# Fitting a nanobody to a Thiothrix PIN-like domain protein

The surface this nanobody covers is a patchwork of loops, strands and helices, mixing aromatic and charged side chains. It belongs to the target, a PIN-like domain-containing protein from Thiothrix.

Target sequence: METPKRTNYILVDFENTQAIDLALIKNKPVVVILLIGEKQKHLPVTLVRQLLEFPDKVRLIESAGSGKNALDFILACQVGQLSQQDPAGFYHIVSKDKGFDPLVAHLKQQKIFAARHDAFAQIPLFVDQRTVSSNDKIQLLTEYFTKHAKNRPAKRTSLIAYINAVFAKQLPESEVLGLVQVLEQRKLITFNNHDKVSYCL

Starting nanobody: QVQLVESGGGLVQPGRSLRLSCAASGYTIRGVPMAWYRQAPGKQRELVASIYDEDQTQYADSVKGRFTISRDNGKNTVYLQMNSLKPEDTAVYYCNVDGEDYWGQGTQVTVSS

The two are predicted to dock like this:
Amino acid sequence: METPKRTNYILVDFENTQAIDLALIKNKPVVVILLIGEKQKHLPVTLVRQLLEFPDKVRLIESAGSGKNALDFILACQVGQLSQQDPAGFYHIVSKDKGFDPLVAHLKQQKIFAARHDAFAQIPLFVDQRTVSSNDKIQLLTEYFTKHAKNRPAKRTSLIAYINAVFAKQLPESEVLGLVQVLEQRKLITFNNHDKVSYCL
Amino acid sequence: QVQLVESGGGLVQPGRSLRLSCAASGYTIRGVPMAWYRQAPGKQRELVASIYDEDQTQYADSVKGRFTISRDNGKNTVYLQMNSLKPEDTAVYYCNVDGEDYWGQGTQVTVSS
Repeated sequence: METPKRTNYILVDFENTQAIDLALIKNKPVVVILLIGEKQKHLPVTLVRQLLEFPDKVRLIESAGSGKNALDFILACQVGQLSQQDPAGFYHIVSKDKGFDPLVAHLKQQKIFAARHDAFAQIPLFVDQRTVSSNDKIQLLTEYFTKHAKNRPAKRTSLIAYINAVFAKQLPESEVLGLVQVLEQRKLITFNNHDKVSYCL
Repeated sequence: QVQLVESGGGLVQPGRSLRLSCAASGYTIRGVPMAWYRQAPGKQRELVASIYDEDQTQYADSVKGRFTISRDNGKNTVYLQMNSLKPEDTAVYYCNVDGEDYWGQGTQVTVSS
């Protein structure tokens, strides 16, 4: 039995936010709508290649007319039409313009899930949670090593035991070893030929 | 490794309350829509409640006014407060990252006299 589907509608104010990596949408339940203002005369070749790769997921809409607010009105109209057709969708407005915040508030009153994001890559669907989760743990470990410099583990085995203790032994062994690898990859620690640990915090 | 672990299910009499919890590990729920789904025997899995952030919630019509979804981002946990339980609420309740294929193992809720 198929679970209920949730489409992410991503409306991009391209004049405001041109740093877009459409590779992020691969294998994701998204429809991307790029709103292009009348003054946008050129698109990067890399963006054009990505558009051709995702023809069923990405739409271009040109703003007819001039003026800094023309795109805003077309974006709002698009959100209104899509949210009526698919109220179960998640609606993402990509723009640094906080002038869209009243639109988001209006959608909330209609019980439509909506948010504004400053950047395309900041949409939570695109955040690699394994990397983000690992980064949070690395930050915590780094803070502990800094706070407790006299208690730093001296060898690989005691470092592993230390990390286990920091997370109350709730992490699988493979994840603990992975955190050691990330610490080393980022040059926050190094090991000598005898598995002694040095810290470069 | 993403894990969602539900707890708080059980056998209760009609009219009583239960509180379900969903603890996430290996996945940070802040800013991410979280949902409770349920599946009764022989039926399709259905949405019960979803929470996008602290002030954006959705409920199935059959549970509006009785169930409340909430989240504690600091504990990386989502809750479902179920009041005025009815036999029709009998199901396995699943925690889900809404819109993605991350599911818990489920917790049984049985409402019976």

Every structure and binding effect described here is predicted by computation, not measured. Numbering runs sequentially along each chain, without an antibody scheme, and residues are the nanobody's unless marked as the target's. Each mutant is built on and compared with the working design, the best so far.

## 1. Thr57Trp + Gln58Thr

Problem: In CDR2, Thr57 grazes the target, while Gln58 hydrogen-bonds to target Arg6 and the Lys111 backbone and rests on target Phe113. How does replacing both fare?

Solution: Predicted affinity falls. The pose shifts, Trp57 stays peripheral, and Thr58 touches target Lys111 and Phe113 without hydrogen bonds, probably because threonine lacks the reach.

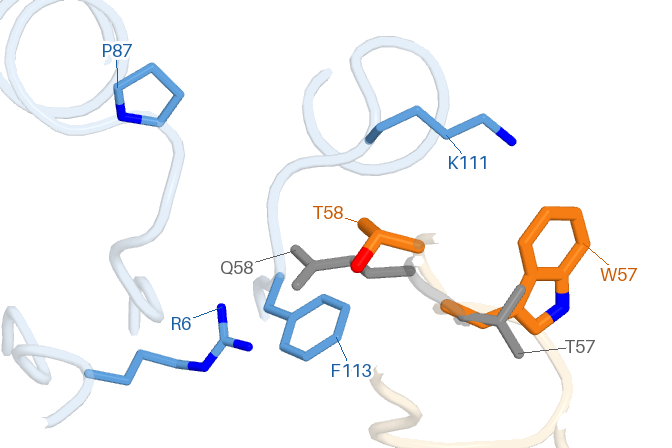
Gln58Thr and Thr57Trp near target Arg6, Lys111 and Phe113, with old side chains gray, new ones orange and target residues blue. In every panel, a dashed line is a polar contact in that particular model; the text follows the consensus of the predictions, so the two can differ.

## 2. Tyr27Asn + Pro33Trp

Problem: In CDR1, Tyr27 has no steady partner and Pro33 lies against target Phe90. What follows from asparagine and tryptophan?

Solution: The mutant is far inferior by the score, and no reliable pose emerges. Tryptophan may be too bulky here, though neither substitution is tested alone.

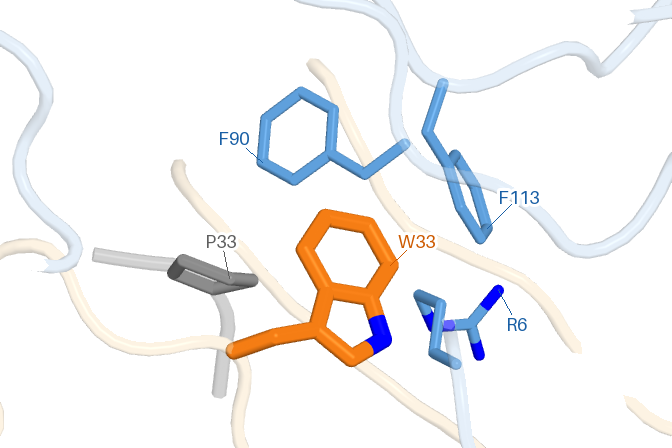
Pro33Trp with target Arg6, Phe90 and Phe113.

## 3. Asp53Trp + Gln56Val

Problem: In CDR2, Asp53 brushes target Lys108, while Gln56 contacts target Lys108 and Phe113 and hydrogen-bonds to the target's Ala114 backbone. What if both become hydrophobic?

Solution: Predicted affinity falls sharply, and the nanobody cannot be placed with confidence. Valine's side chain cannot form glutamine's hydrogen bond, which may contribute.

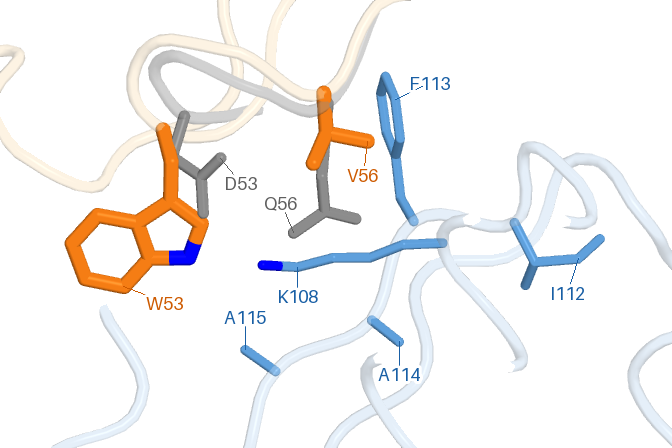
Gln56Val and Asp53Trp laid onto the earlier pose, near target Lys108, Phe113 and Ala114.

## 4. Tyr27Asp + Gly99Tyr

Problem: Tyr27 lacks a lasting contact, and Gly99 in CDR3 skims target Arg6, Pro29 and Phe90. What do aspartate and tyrosine do?

Solution: By the score, this mutant is inferior. Asp27 grazes target Gln129 and Tyr99 reaches target Leu125, but the pose shifts and Glu100 loses that same leucine. The ring seems to trade one contact for another.

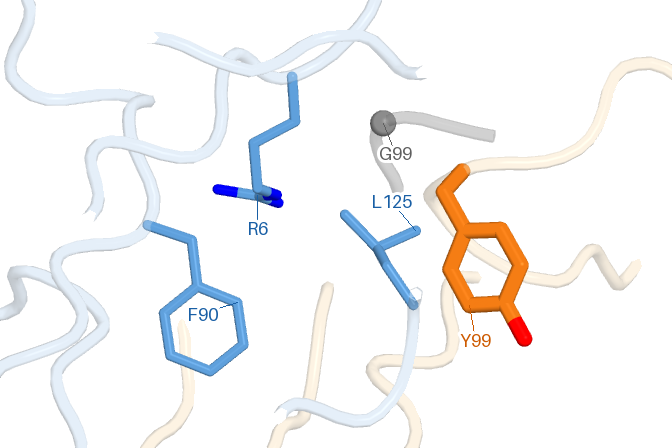
Gly99Tyr with target Arg6, Phe90 and Leu125.

## 5. Arg30Ile + Pro33Leu

Problem: In CDR1, Arg30 holds nothing steadily and Pro33 meets target Phe90. How do two branched hydrophobic residues compare?

Solution: Predicted affinity rises, and both enter the working design. In a shifted pose, Leu33 spans target Arg6, Phe90 and Phe113, Ser50 hydrogen-bonds to that arginine, and Ile30 grazes target Arg186. Leucine plausibly suits the aromatic patch, but removing Arg30 could also matter.

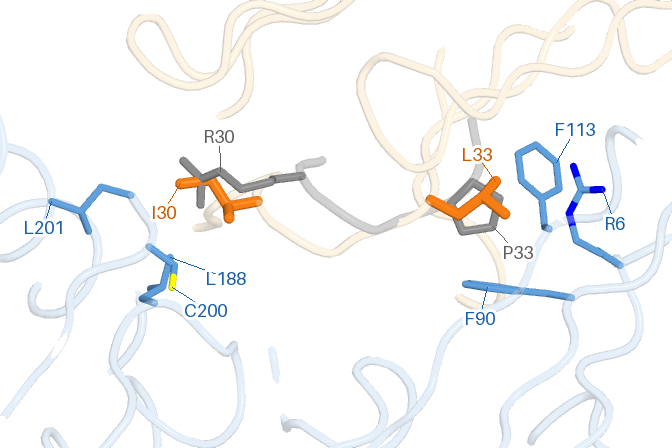
Pro33Leu and Arg30Ile with target Arg6, Phe90, Phe113 and Leu188.

## 6. Leu33Pro + Thr57Ile

Problem: Leu33 covers target Arg6, Phe90 and Phe113, while Thr57 hardly reaches target Lys111 and Phe113. What happens with proline and isoleucine?

Solution: The result is inferior by the score. Pro33 keeps only target Phe90, Ile57 stays marginal, and Gln58 loses a hydrogen bond to the target's Pro87 backbone. Either substitution could be responsible.

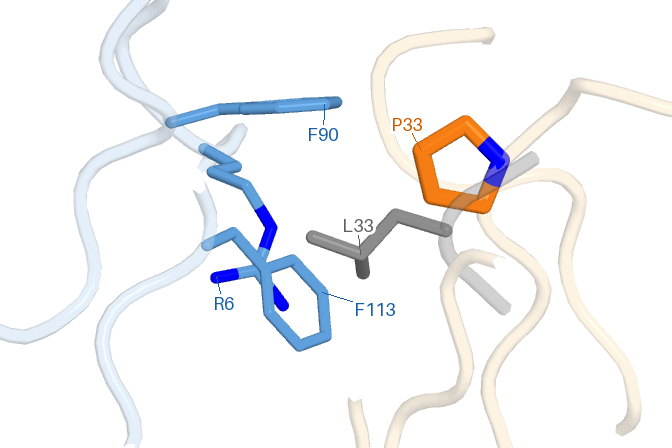
Leu33Pro beside target Arg6, Phe90 and Phe113.

## 7. Gln56Asn + Gln58Arg

Problem: Gln56 hydrogen-bonds to the target backbone at Ala114, and Gln58 does so at Pro87 and Lys111 while also bonding to target Arg6. How do other polar residues fare?

Solution: Predicted affinity falls steeply. Both still touch target Phe113, but of those bonds only the one to target Lys111 survives. Glutamine's length and amide together appear to matter more than polarity alone.

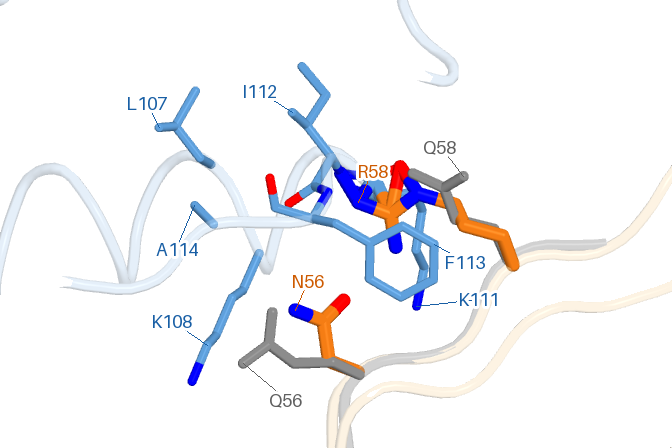
Gln58Arg and Gln56Asn near target Lys111, Phe113 and Ala114, with the old binder laid onto the new pose.

## 8. Ser50His

Problem: Ser50 in CDR2 hydrogen-bonds to target Arg6 and sits against target Phe113. What does histidine change?

Solution: This single substitution is far inferior by the score. His50 keeps both partners, but Gln58 loses its bonds to target Arg6 and Pro87. The ring probably crowds the neighbouring polar network.

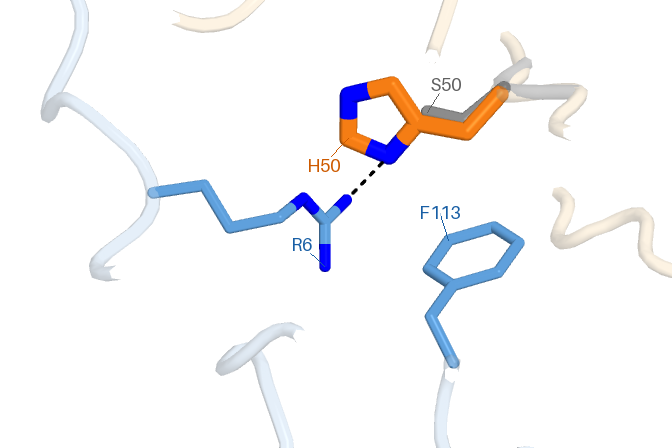
Ser50His near target Arg6 and Phe113, with the old binder laid onto the new pose.

## 9. Ile30Ser + Leu33Pro

Problem: Ile30 brushes target Arg186, and Leu33 lies across target Arg6, Phe90 and Phe113. What if both shrink?

Solution: Predicted affinity is about level, and the working design stays. Ser30 has no steady contact and Pro33 retains only target Phe90, which Asp98 also reaches in the shifted pose. Leucine's wider coverage therefore seems dispensable in this combination.

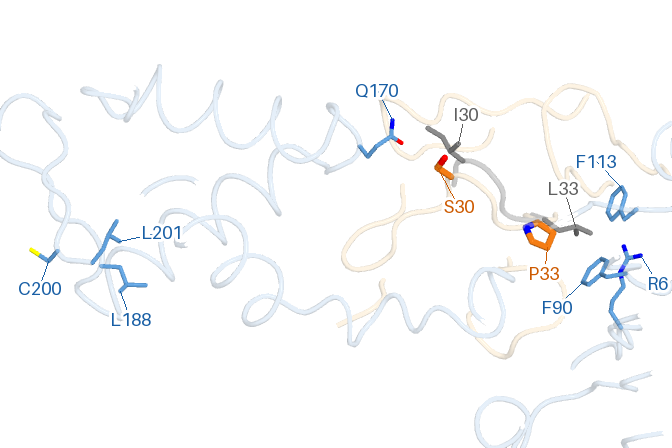
Leu33Pro and Ile30Ser with target Arg6, Phe90, Phe113 and Leu188.

## 10. Ser50Leu + Asp98Trp

Problem: Target Arg6 has a hydrogen bond with Ser50 and a salt bridge with Asp98 in CDR3. How do hydrophobic replacements perform?

Solution: A large fall in predicted affinity follows. The pose moves, leaving Leu50 against target Phe113 and Trp98 against target Arg6. Both polar links vanish, likely leaving the arginine's charge poorly satisfied.

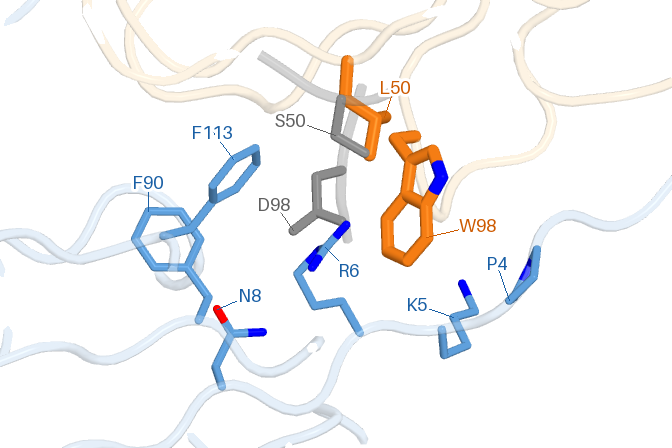
Asp98Trp and Ser50Leu with target Arg6, Asn8, Phe90 and Phe113.

## 11. Glu100Arg

Problem: Glu100 in CDR3 forms a salt bridge with target Lys28. What does reversing its charge do?

Solution: The mutant is superior by the score and becomes the working design. Arg100 lies along target Leu125 and hydrogen-bonds to the target backbone at Leu125 and Val127. CDR1 also gains contacts with target Gln129, Tyr144 and Ala168. Arginine can donate hydrogen bonds to backbone carbonyls, as glutamate cannot, and these gains apparently outweigh the salt bridge.

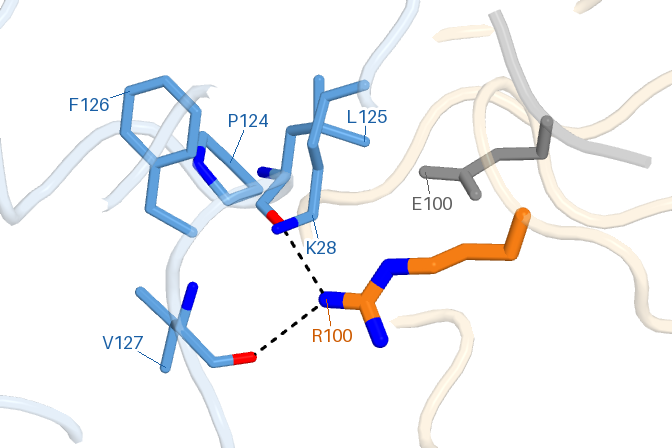
Glu100Arg with target Lys28, Leu125 and Val127.

## 12. Asp53Asn + Asp98Glu

Problem: Asp53 now grazes target His148, while Asp98 pairs with target Arg6 and hydrogen-bonds to target Asn8. What comes of two conservative substitutions?

Solution: The score is essentially unchanged, and neither is kept. Asn53 remains marginal, and Glu98 preserves the salt bridge without the bond to target Asn8. Charge seems to be the main requirement at 98.

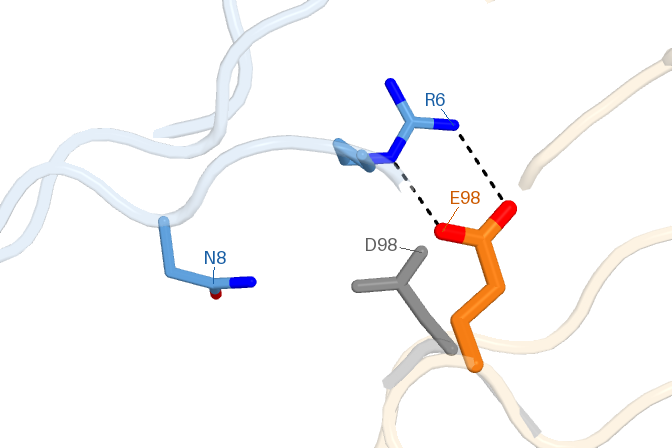
Asp98Glu beside target Arg6 and Asn8.

## 13. Thr28Ala + Ser50Tyr

Problem: Thr28 in CDR1 touches target Gln129 and hydrogen-bonds to the target backbone at Ala165 and Val166. Ser50 bonds to target Arg6. How do alanine and tyrosine fare?

Solution: Predicted affinity falls a long way. Ala28 loses both bonds, though its backbone finds target Gln129. Tyr50 presses on target Arg6 and Phe113 without a hydrogen bond, and Tyr52 loses that phenylalanine. Crowding and lost bonds may both contribute.

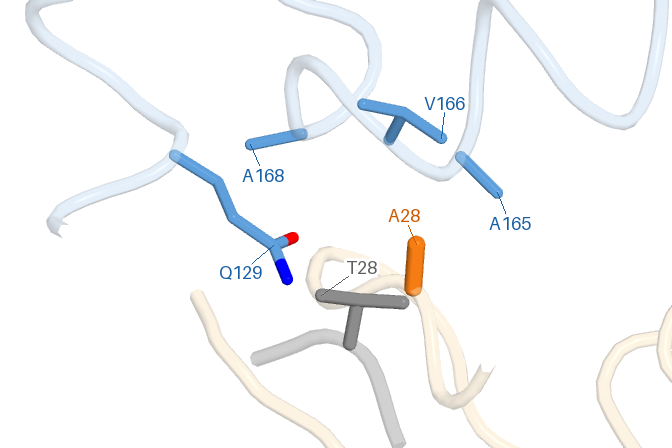
Thr28Ala with target Gln129, Ala165 and Val166.

## 14. Val32Asn + Asp53Tyr

Problem: Val32 in CDR1 just reaches target Pro124, as Asp53 does target His148. What do asparagine and tyrosine change?

Solution: Predicted affinity rises, and the working design takes both. Tyr53 settles against target Tyr144, Lys147 and His148, and framework Asn73 meets target Tyr162, while Asn32 stays peripheral. Aromatic packing is the likelier cause, although the pair is not separated.

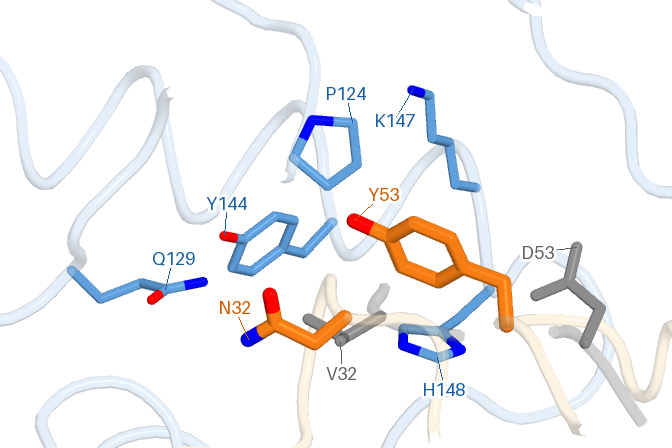
Asp53Tyr and Val32Asn with target Pro124, Tyr144, Lys147 and His148.

## 15. Ile30Ser + Gly99Phe

Problem: Ile30 now nestles among target Tyr144, Tyr162, Ala165 and Val166, while Gly99 skims target Lys28, Pro29 and Leu125. What if the first shrinks and the second grows?

Solution: The mutant proves far inferior by the score. Phe99 reaches target Pro124 and Leu125, but the pose shifts, Ser30 has no steady partner, and Thr28 and Asn73 lose contacts. Serine was tolerated in mutant 9, when position 30 was peripheral. Here it probably vacates a hydrophobic patch, and Phe99 may add strain.

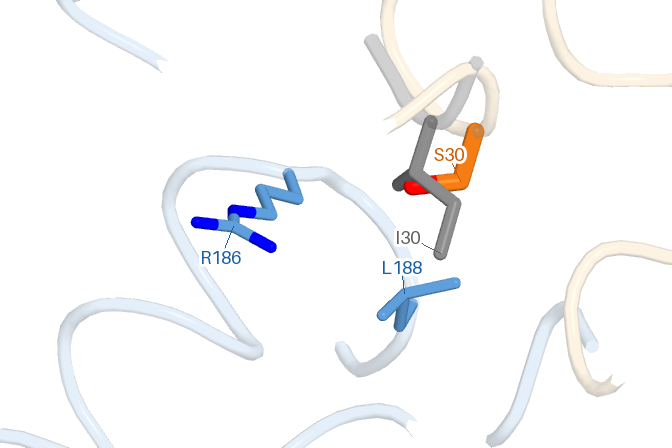
Ile30Ser near target Arg186 and Leu188, with the old binder laid onto the new pose.

## 16. Ser50Trp + Asp98Tyr

Problem: Ser50 and Asp98 both hold target Arg6, and Asp98 also bonds to target Asn8. What happens with two aromatic residues?

Solution: Predicted affinity falls heavily. Without a dependable pose, contacts cannot explain the result, but added bulk and lost charge beside the arginine are plausible causes.

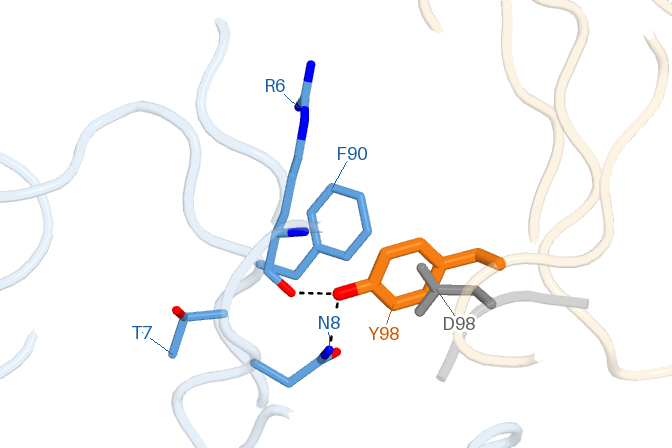
Asp98Tyr with target Arg6, Asn8 and Phe90.

## 17. Tyr52Trp + Asp98Ser

Problem: Tyr52 in CDR2 rests on target Phe90, Phe113 and Ala115, and Asp98 forms its salt bridge with target Arg6. How do a larger ring and a neutral serine compare?

Solution: The pair is inferior by the score. In a shifted pose, Trp52 adds target His92 and Ala114, but Ser98 hardly reaches target Arg6 and Ser50 loses its bond to it. The extra packing apparently cannot repay those polar losses.

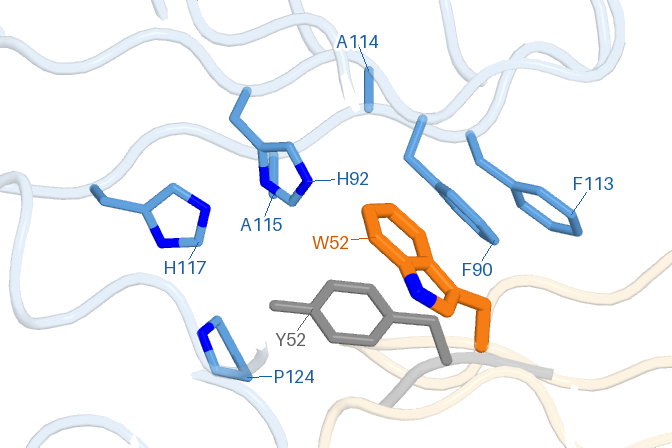
Tyr52Trp with target Phe90, His92, Phe113 and Ala115.

## 18. Gly31Leu + Tyr53Arg

Problem: Gly31 in CDR1 brushes target Pro124 and Tyr144, while Tyr53 lies against target Tyr144, Lys147 and His148. What do leucine and arginine do?

Solution: Predicted affinity falls. Leu31 makes only glancing contact, Arg53 has no steady partner, and Thr28 and Ile30 lose some contacts. Arginine may be unwelcome near target Lys147, and leucine may disturb CDR1.

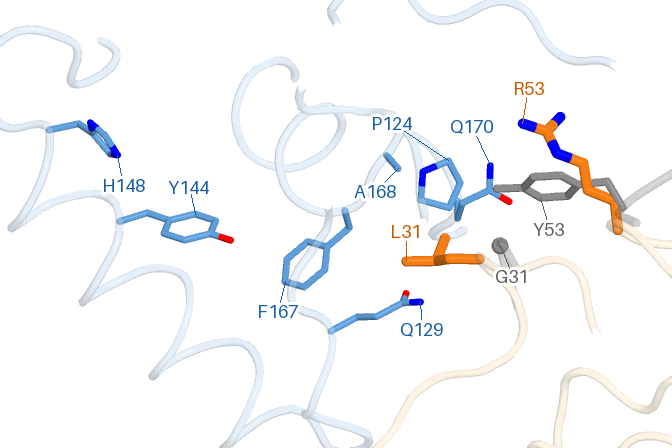
Gly31Leu and Tyr53Arg with target Pro124, Gln129, Tyr144 and His148.

## What this target wants

The best design is mutant 14, carrying Arg30Ile + Val32Asn + Pro33Leu + Asp53Tyr + Glu100Arg. It is far superior to the start by the score, and its interface is predicted with confidence.

Final sequence: QVQLVESGGGLVQPGRSLRLSCAASGYTIIGNLMAWYRQAPGKQRELVASIYYEDQTQYADSVKGRFTISRDNGKNTVYLQMNSLKPEDTAVYYCNVDGRDYWGQGTQVTVSS

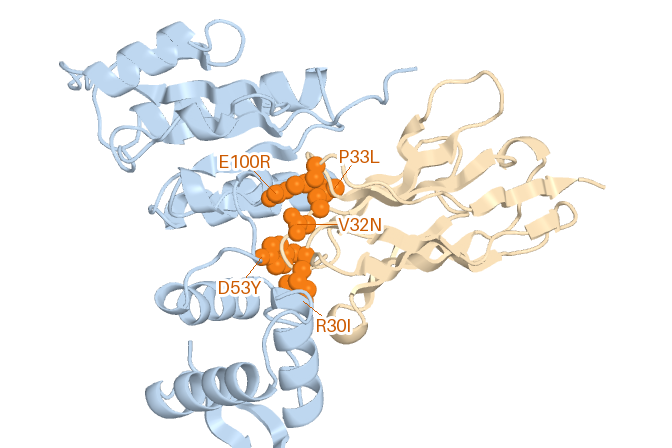
The whole final complex, with the target pale blue, the binder pale orange and side chains that differ from the start as orange spheres.

The predictions favor polar partners around target Arg6: a small serine at 50, an acid at 98 and glutamine at 58. They also favor hydrogen bonds to the target backbone, supplied by Thr28, Gln56, Gln58 and Arg100. Of the retained substitutions, only Glu100Arg is tested alone.

For packing, they favor Tyr52 and, less decisively, Leu33 on target Phe90 and Phe113, with hydrophobic Ile30 and aromatic Tyr53 against the helical surface around target Tyr144.

They disfavor bulk at 50, as well as combinations that remove the charge at 98, replace Gln56 or Gln58, or put large rings at 33 or 99. In these models, added packing seldom makes up for disturbing the hydrogen bonds around target Arg6.